# Fitting an antibody to a Bacillus DUF952 protein

The surface this antibody covers is made of strands from both ends of the target's chain, together with nearby helices and loops. It offers a mix of greasy side chains, acidic groups and exposed backbone. The target is a DUF952 domain-containing protein from Bacillus, and the sequence used may be just one domain of it.

Target sequence: MITKVIIKRNWEIAKVNGEINEASLKEEGFIHCSFLKQALKVAEKHFSHEEDVLLLTIDPSLIKAEIKYELASNGQEYPHVYGVIHIDAIVDVTSLRSR

Starting antibody Fv, heavy and light variable domains: VH: EVQLVESGAEVKKPGASVKVSCKASGYNANRFIITWVRQAPGQGLEWMGWISFRDGKTNYAQRLQGRVTMTTDTSTSTAYMELRSLRSDDTAVYYCARLIMFTGKGSSFLFDPWGQGTLVTVSS VL: DIQMTQSPSSLSASVGDRVTITCRASQSIDEQLNWYQQKPGKAPKLLISAYGILRSGVPSRFSGSGSGTDFTLTISSLQPDDFATYYCQQSKEFPATFGQGTKLEIK

The predicted pose of the binder on its target:
């Protein structure tokens, strides 16, 4: 399993649409995911001003798009999904922050 | 919503076998890994092993190797744990739980949710 | 195998108290430690997973900290609903191993 940090509002939209489709897919070519160890730091670094932040647990074998494990500027590898993530691939949802 | 429902309590004699069922429901239940944990009366938790619905792969606790068999029926989303050659010290509540395994550096696992538990009493 | 030792084995505290329960691993488990709560006659409930991640629906008065071999579960303001036995579990490798439990009684 890999993870994804997401704001609650965007997860609710993804459930309605049946898939996670983020602006990064158009802008960068992929959706940003993380390993479990990285999740809290991702939330603090990139979601510090968000009130409701969730952690999605994702079964990568249910993702049809290519997954690449690519180095970020911090020298760590991150999972990148080169396409949409169907909500069927989400196996668990937990709250990282609720304000 | 993921739920695990176990079979009812059982009373067995020493030397018999017991087979506890764990029915999984919820999204993608046929892809779960089911782990088994037992708890003797007034005691702590003992991990027994796990089985994957996807491929039937198992991992058994070494102390139970040779006495335990875990199986699945994917068509009913039910996992089974069979413990053979029962002894009185096998008297315990037997829990199933969904095992989530994370991959990559700093990998981990967790057990969530749990079944309600099945009391197995071994007495002469 | 990684052995887990909890302390204390039991404690009593009053509503509103800050409570700490400790867990020690026989070798480094980095931050891969889970905490479970178990009430009498019920299955364990996962409270905190690896890296101190609080499970959904668990009150924010619960927190987990530590790395390496020494770990702490903290309840910042004890409530009557917190009467239970608490177990740590190392989550770095199989076989999965648990601490022996800490029984928390409310005065």
């Amino acid at each position: 399993m890999i993870t994804k940090v997401i704001i609650k509002r965007n997860w609710e939209i993804a459930k309605v649409n049946g898939e996670i489709n983020e602006a990064s897919l158009k802008e960068e070519g992929f959706i940003h995911c993380s390993f479990l160890k990285q999740a809290l730091k991702v939330a603090e670094k990139h979601f510090s001003h968000e009130e409701d932040v969730l952690l999605l647990t994702i079964d990568p074998s249910l993702i049809k798009a290519e997954i690449k494990y690519e180095l970020a500027s911090n020298g760590q590898e991150y999972p990148h999904v080169y396409g949409v993530i169907h909500i069927d691939a989400i196996v668990d949802v937990t709250s990282l922050r609720s304000r | 919503e993921v739920q695990l429902v176990e079979s009812g309590a059982e009373v067995k004699k020493p030397g018999a076998s017991v087979k506890v069922s764990c029915k999984a429901s919820g999204y993608n239940a046929n892809r779960f890994i089911i782990t088994w944990v037992r708890q003797a009366p007034g005691q702590g938790l003992e991990w027994m092993g796990w089985i994957s619905f996807r491929d039937g792969k198992t991992n058994y606790a070494q102390r139970l190797q040779g006495r335990v068999t875990m199986t699945t029926d994917t068509s009913t989303s039910t996992a089974y744990m069979e413990l053979r050659s029962l002894r009185s010290d096998d008297t315990a509540v037997y829990y199933c739980a969904r095992l989530i395994m994370f991959t990559g550096k700093g990998s981990s696992f967790l057990f969530d949710p749990w079944g309600q538990g099945t009391l197995v009493t071994v007495s002469s | 195998d990684i052995q887990m030792t909890q302390s204390p084995s039991s404690l009593s505290a009053s509503v509103g108290d800050r409570v700490t329960i400790t867990c020690r691993a026989s070798q480094s488990i980095d931050e891969q430690l889970n905490w479970y709560q178990q009430k009498p006659g019920k299955a364990p409930k996962l409270l905190i997973s690896a890296y101190g991640i609080l499970r959904s629906g668990v009150p924010s008065r619960f927190s987990g900290s530590g790395s390496g071999t020494d770990f702490t579960l903290t309840i910042s303001s004890l409530q009557p609903d917190d009467f239970a036995t608490y177990y740590c579990q190392q989550s770095k490798e199989f076989p999965a191993t648990f601490g022996q439990g800490t029984k928390l009684e409310i005065k």

All structures and outcomes here are computed, not measured. Residues are numbered sequentially along each chain, not by an antibody scheme, and the binding loops are called CDR-H1, CDR-L2 and so on. Each step is compared with the working design, the best one so far.

## Step 1: What does heavy-chain M101K do in CDR-H3?

Prediction: Computed binding goes up. Methionine and lysine make the same backbone-to-backbone hydrogen bond with the target's M1, so the contacts do not explain the gain. M101K joins the working design.

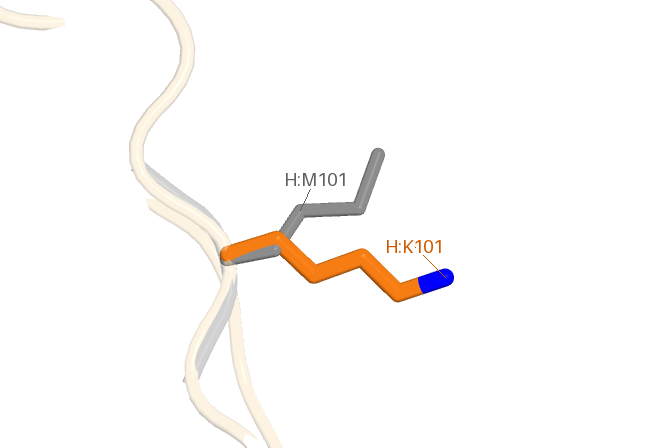
Heavy-chain M101K, with the old side chain gray and the new one orange; target residues, blue in these close-ups, are too distant to appear. Each close-up shows one of several predicted models, with close polar atoms joined by dashes; only those that persist from model to model count as bonds in the text.

## Step 2: How does light-chain S56N fare in CDR-L2?

Prediction: The change is expected to help. Serine hydrogen-bonds to the backbone of the target's V93, while asparagine reaches the backbone of both V93 and S95. Its longer amide, which can donate and accept hydrogen bonds, probably suits this exposed strand. S56N is kept.

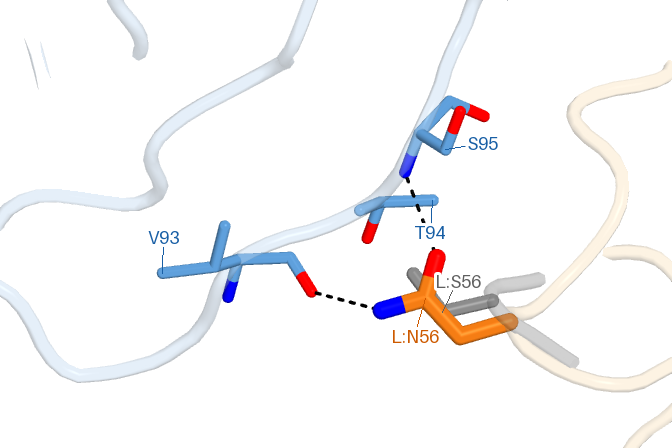
Light-chain S56N beside the target's V93, T94 and S95.

## Step 3: What about heavy-chain R31N in CDR-H1?

Prediction: Computed binding stays about level. Arginine rests against the target's L62, whereas the shorter asparagine only grazes L62 and D59. That packing seems to contribute little, and the working design keeps its arginine.

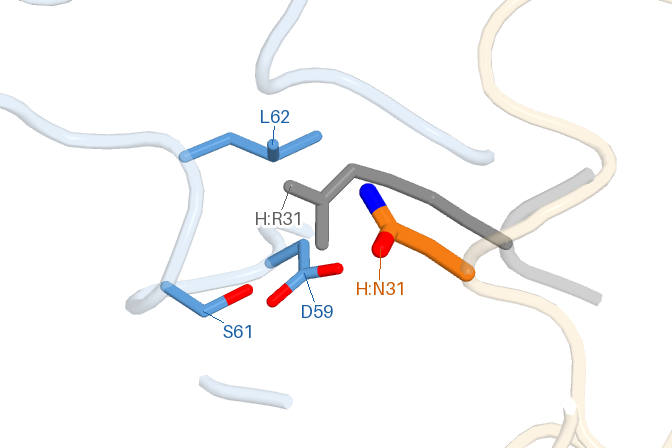
Heavy-chain R31N near the target's D59, S61 and L62.

## Step 4: What comes of heavy-chain N28D/R54H with light-chain R55L?

Prediction: Predicted affinity falls sharply. Beforehand, heavy-chain N28 in CDR-H1 hydrogen-bonds to the backbone of the target's D88, and heavy-chain R54 in CDR-H2 to the target's S61. Light-chain R55 in CDR-L2 forms a salt bridge with the target's D92.

The variant cannot be placed reliably, so its contacts are unknown. Removing two arginines and adding an acid may suit this acidic patch poorly, but no single change can be blamed. All are discarded.

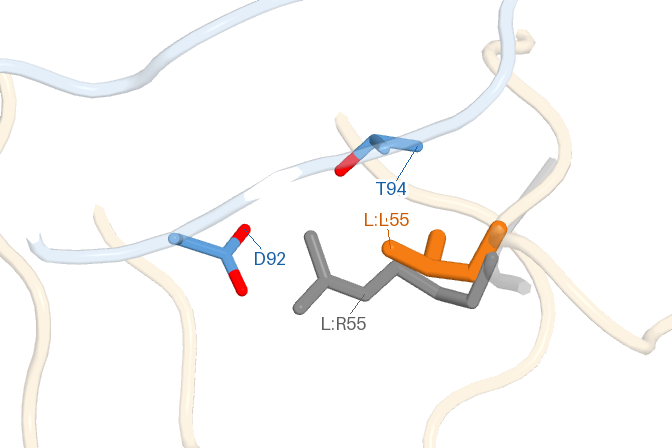
Light-chain R55L by the target's D92 and T94, with the variant laid onto the earlier design's pose.

## Step 5: And heavy-chain T103N/S108T with light-chain R55H?

Prediction: Together they are expected to hurt. In CDR-H3, T103 hydrogen-bonds to the backbone of the target's M1, but asparagine only brushes M1 and F35. Heavy-chain position 108 skims the target's L36 either way. Light-chain H55, shorter than arginine and mostly uncharged, loses the salt bridge to the target's D92.

Heavy-chain R98 also lets go of the target's V91 backbone. These lost polar links are plausible causes, though their shares cannot be separated. The working design stands.

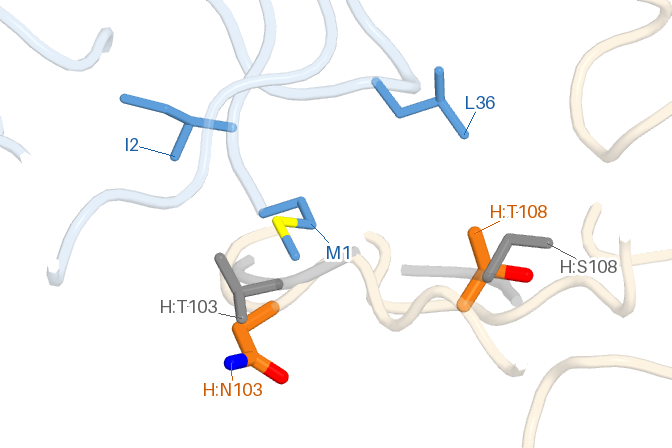
Heavy-chain T103N/S108T with the target's M1, I2 and L36.

## Step 6: What does heavy-chain R98T/G104F/S108T do to CDR-H3?

Prediction: Computed binding drops steeply. In the working design, R98 hydrogen-bonds to the target's V91 backbone, while G104 and S108 lie loosely by the target's F35 and L36. The variant has no dependable pose. Threonine may lack arginine's reach, or phenylalanine may crowd the loop, but neither idea is tested alone. The set is dropped.

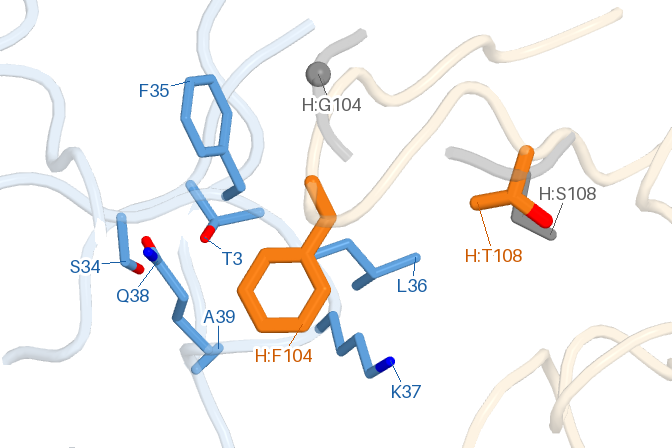
Heavy-chain G104F/S108T near the target's F35, L36 and K37, with the variant laid onto the earlier design's pose.

## Step 7: How about heavy-chain R31L/T103M with light-chain Y51D?

Prediction: This trio is predicted to diminish binding greatly. Heavy-chain L31 still meets the target's L62. Heavy-chain M103 gives up one hydrogen bond to the target's M1, keeps the backbone-to-backbone one, and gains packing with I2, F35 and Y69.

In CDR-L2, Y51 lies across the target's L36, K37 and L40, which aspartate hardly reaches. A small acid is a poor match for leucines and may outweigh the added packing, though it is not isolated here. None is kept.

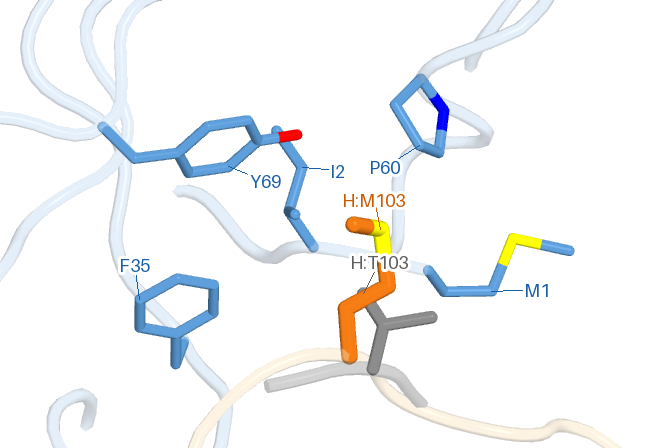
Heavy-chain T103M among the target's M1, I2, F35, P60 and Y69.

## Step 8: What is the effect of heavy-chain F53L in CDR-H2?

Prediction: Predicted affinity is essentially unchanged. Neither phenylalanine nor leucine keeps in contact with the target, which fits a neutral swap. The working design stays as it is.

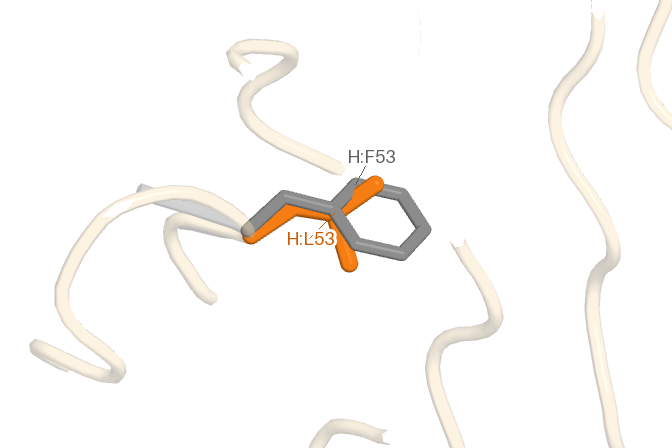
Heavy-chain F53L, with no target residue close enough to draw.

## Step 9: Where does heavy-chain L110F in CDR-H3 lead?

Prediction: Computed binding hardly moves. Leucine has no lasting contact with the target, and the larger ring just reaches the target's D92. Meanwhile, heavy-chain I100 stops leaning on D92, so one contact may simply replace another. The change is not adopted.

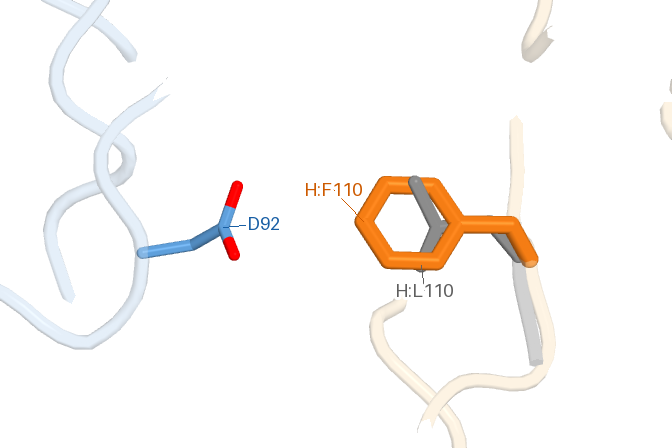
Heavy-chain L110F near the target's D92.

## Step 10: What happens with light-chain Y51I?

Prediction: Predicted affinity decreases sharply. Tyrosine covers the target's helical residues L36, K37 and L40, but isoleucine holds on to none of them. Light-chain A50 picks up L36, apparently without making up the loss. Hydrophobicity alone seems insufficient here, and the ring's breadth and reach probably matter. Tyrosine stays.

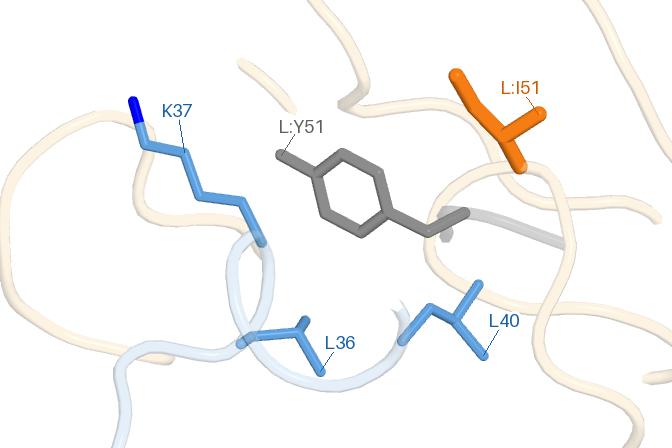
Light-chain Y51I facing the target's L36, K37 and L40.

## Step 11: How does heavy-chain N28D/R31D fare with light-chain I53F?

Prediction: The combination is expected to hurt badly. Heavy-chain D28 loses asparagine's hydrogen bond to the target's D88 backbone, and heavy-chain D31 retains only a faint contact with the target's L62. In CDR-L2, F53 extends isoleucine's packing on the target's L40 and L96 to include L36, A39 and L55.

More contact does not guarantee a better design. The new acids may be repelled by the target's D59 and D88, or the ring may fit too tightly. All three are set aside.

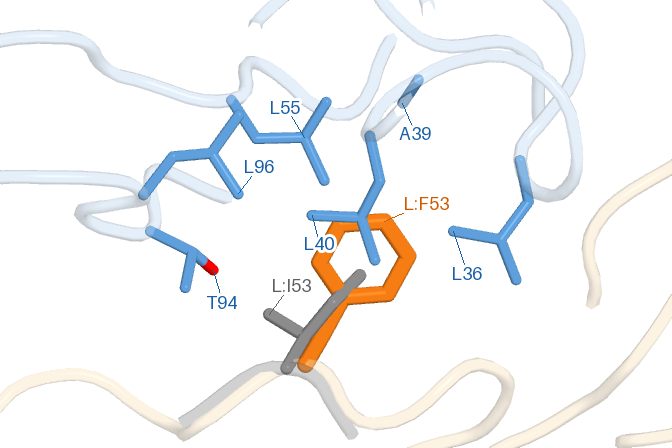
Light-chain I53F among the target's L36, A39, L40, L55, T94 and L96.

## Step 12: What does light-chain R55N do alone?

Prediction: Computed binding goes down steeply. The short, neutral asparagine loses the salt bridge to the target's D92, and the antibody settles into a different position. Heavy-chain N28, R98 and I100 lose their contacts with the target's D88, V91 and D92, respectively.

The arginine therefore appears to anchor the wider interface, consistent with the leucine and histidine variants in steps 4 and 5. It stays.

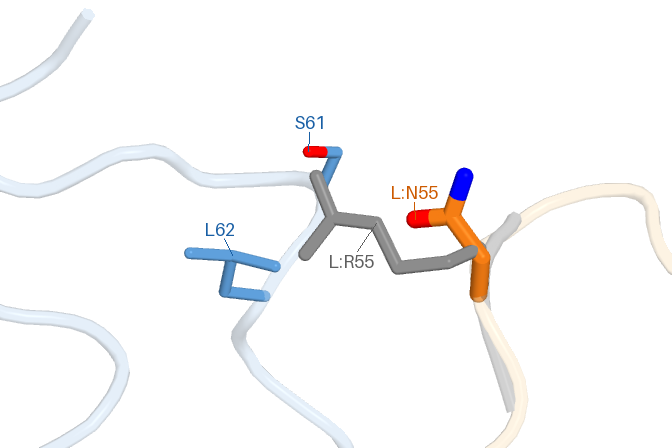
Light-chain R55N with the target's S61 and L62, the old binder laid onto the new pose.

## Step 13: What comes of heavy-chain I33D/G104P/L110F?

Prediction: Predicted affinity rises. Position 33 in CDR-H1 makes no stable target contact before or after. P104 nestles against the target's F35, which glycine only skims. F110 again grazes the target's D92 as heavy-chain I100 leaves it, and heavy-chain R98 gains a salt bridge to D92.

Proline is an appealing explanation, since it stacks well on aromatic rings and stiffens loops. L110F was neutral alone, but G104P and I33D are never separated. All three enter the working design.

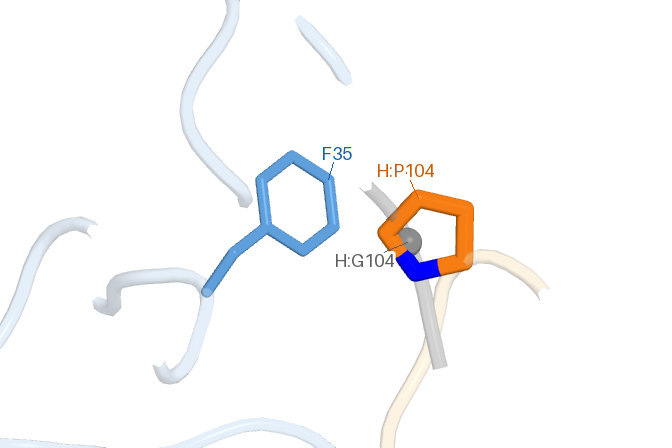
Heavy-chain G104P beside the target's F35.

## Step 14: What about light-chain Y51R?

Prediction: Arginine is predicted to diminish binding severely. It loses tyrosine's packing against the target's L36 and K37, and light-chain A50 again picks up L36. Repulsion from K37 may contribute, but the loss shared by the aspartate, isoleucine and arginine variants is the ring. Tyrosine is retained.

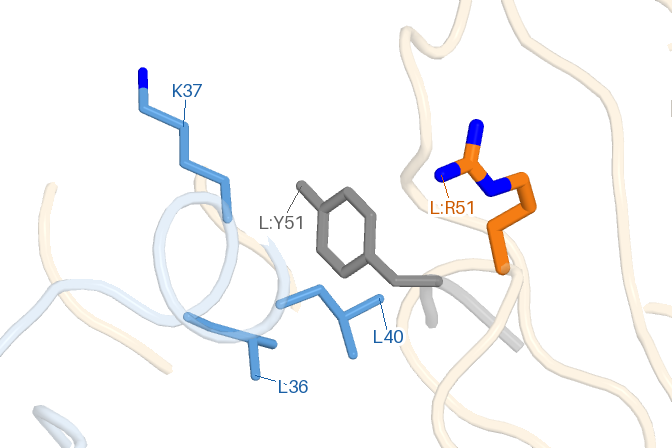
Light-chain Y51R by the target's L36, K37 and L40.

## Step 15: How does heavy-chain I100K fare in CDR-H3?

Prediction: Computed binding plunges. Isoleucine sits against the target's M1, while the lysine variant yields no trustworthy complex. A charge probably fits badly against this greasy side chain, even with the target's acidic D92 nearby. Isoleucine stays.

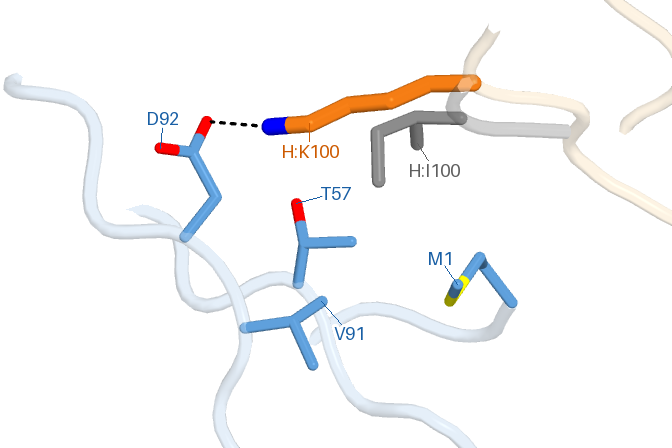
Heavy-chain I100K with the target's M1, T57, V91 and D92.

## Step 16: What does heavy-chain F53L/R54K/F102Y do?

Prediction: The set is predicted to boost binding. L53 remains out of contact, and K54 trades arginine's salt bridge with the target's D59 for a glancing touch on S61. In CDR-H3, Y102 preserves phenylalanine's packing with the target's M1, T3, L36 and T57, and adds a hydrogen bond to T57.

A hydroxyl that finds a partner without disturbing the ring is a plausible source of the gain, though F102Y is not tested alone. All three are carried forward.

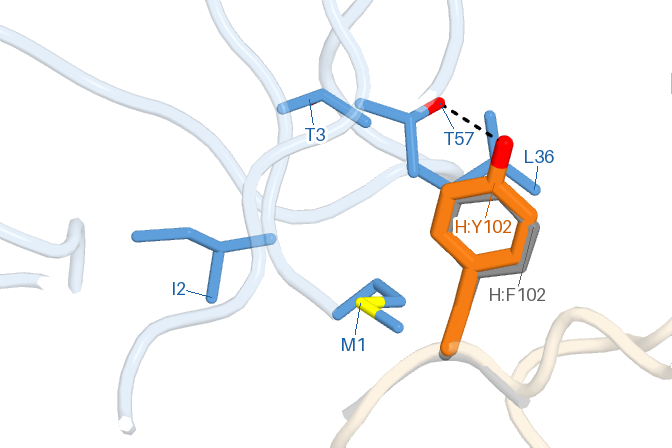
Heavy-chain F102Y among the target's M1, I2, T3, L36 and T57.

## Step 17: And heavy-chain Y102F/P104V with light-chain N56S?

Prediction: Predicted affinity falls a long way. Heavy-chain F102 loses the hydrogen bond to the target's T57 and the packing with T3, while V104 still meets the target's F35. Light-chain S56 bonds to the target's T94 and S95 instead of V93 and S95.

Heavy-chain K105 gains contacts with the target's F35 and E77, but heavy-chain I100 and T103 lose their packing and backbone pairing, respectively, with M1. CDR-H3 may be seated less well without its proline and hydroxyl, although the changes cannot be disentangled. None is adopted.

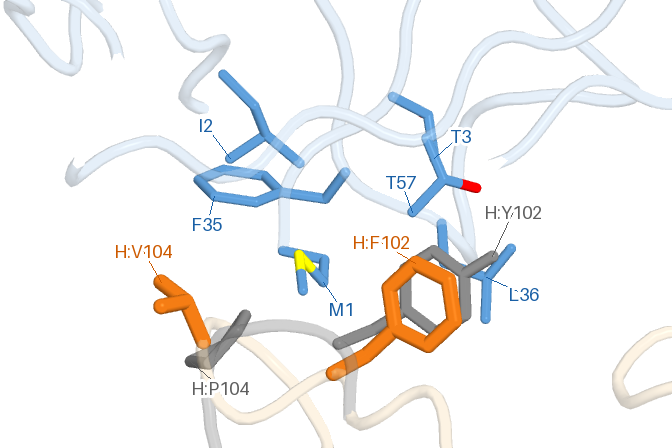
Heavy-chain Y102F/P104V with the target's M1, T3, F35, L36 and T57.

## The resulting design

The best design is the one from step 16, carrying heavy-chain I33D/F53L/R54K/M101K/F102Y/G104P/L110F and light-chain S56N. Its predicted binding is far better than the starting antibody's, and its interface is modelled with confidence.

Final sequence: VH: EVQLVESGAEVKKPGASVKVSCKASGYNANRFDITWVRQAPGQGLEWMGWISLKDGKTNYAQRLQGRVTMTTDTSTSTAYMELRSLRSDDTAVYYCARLIKYTPKGSSFFFDPWGQGTLVTVSS VL: DIQMTQSPSSLSASVGDRVTITCRASQSIDEQLNWYQQKPGKAPKLLISAYGILRNGVPSRFSGSGSGTDFTLTISSLQPDDFATYYCQQSKEFPATFGQGTKLEIK

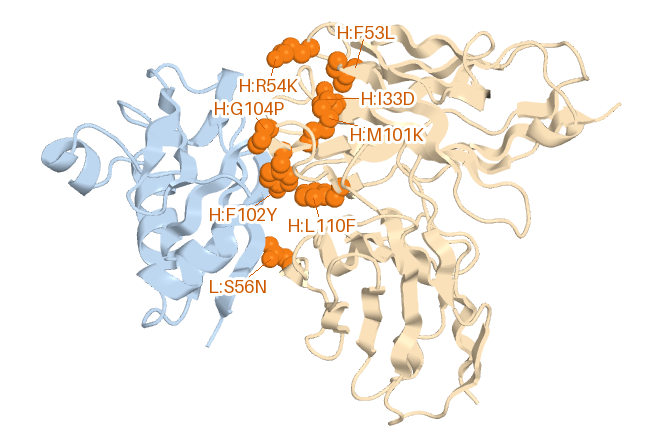
The whole final complex, with the target pale blue, the binder pale orange and side chains that differ from the start as orange spheres.

## What this target wants

The predictions favor an interface carried by CDR-H3 and CDR-L2. Single changes point most clearly to light-chain R55 for a long, positive reach to the target's D92, light-chain Y51 for a broad ring over L36, K37 and L40, and heavy-chain I100 for hydrophobic contact with M1. Light-chain N56 supplies a preferred amide for the target's V93 and S95 backbone. Heavy-chain K101 is also favored, for reasons the contacts leave open.

Evidence from combined changes is softer. It favors heavy-chain Y102 by the target's T57, P104 against F35, T103 paired with the M1 backbone, R98 by V91 and D92, and a neutral N28 by D88.

The predictions argue against replacing the light-chain R55 charge or Y51 ring, and against a positive charge at heavy-chain 100. More tentatively, they discourage new acids at heavy-chain 28 and 31, near the target's own aspartates.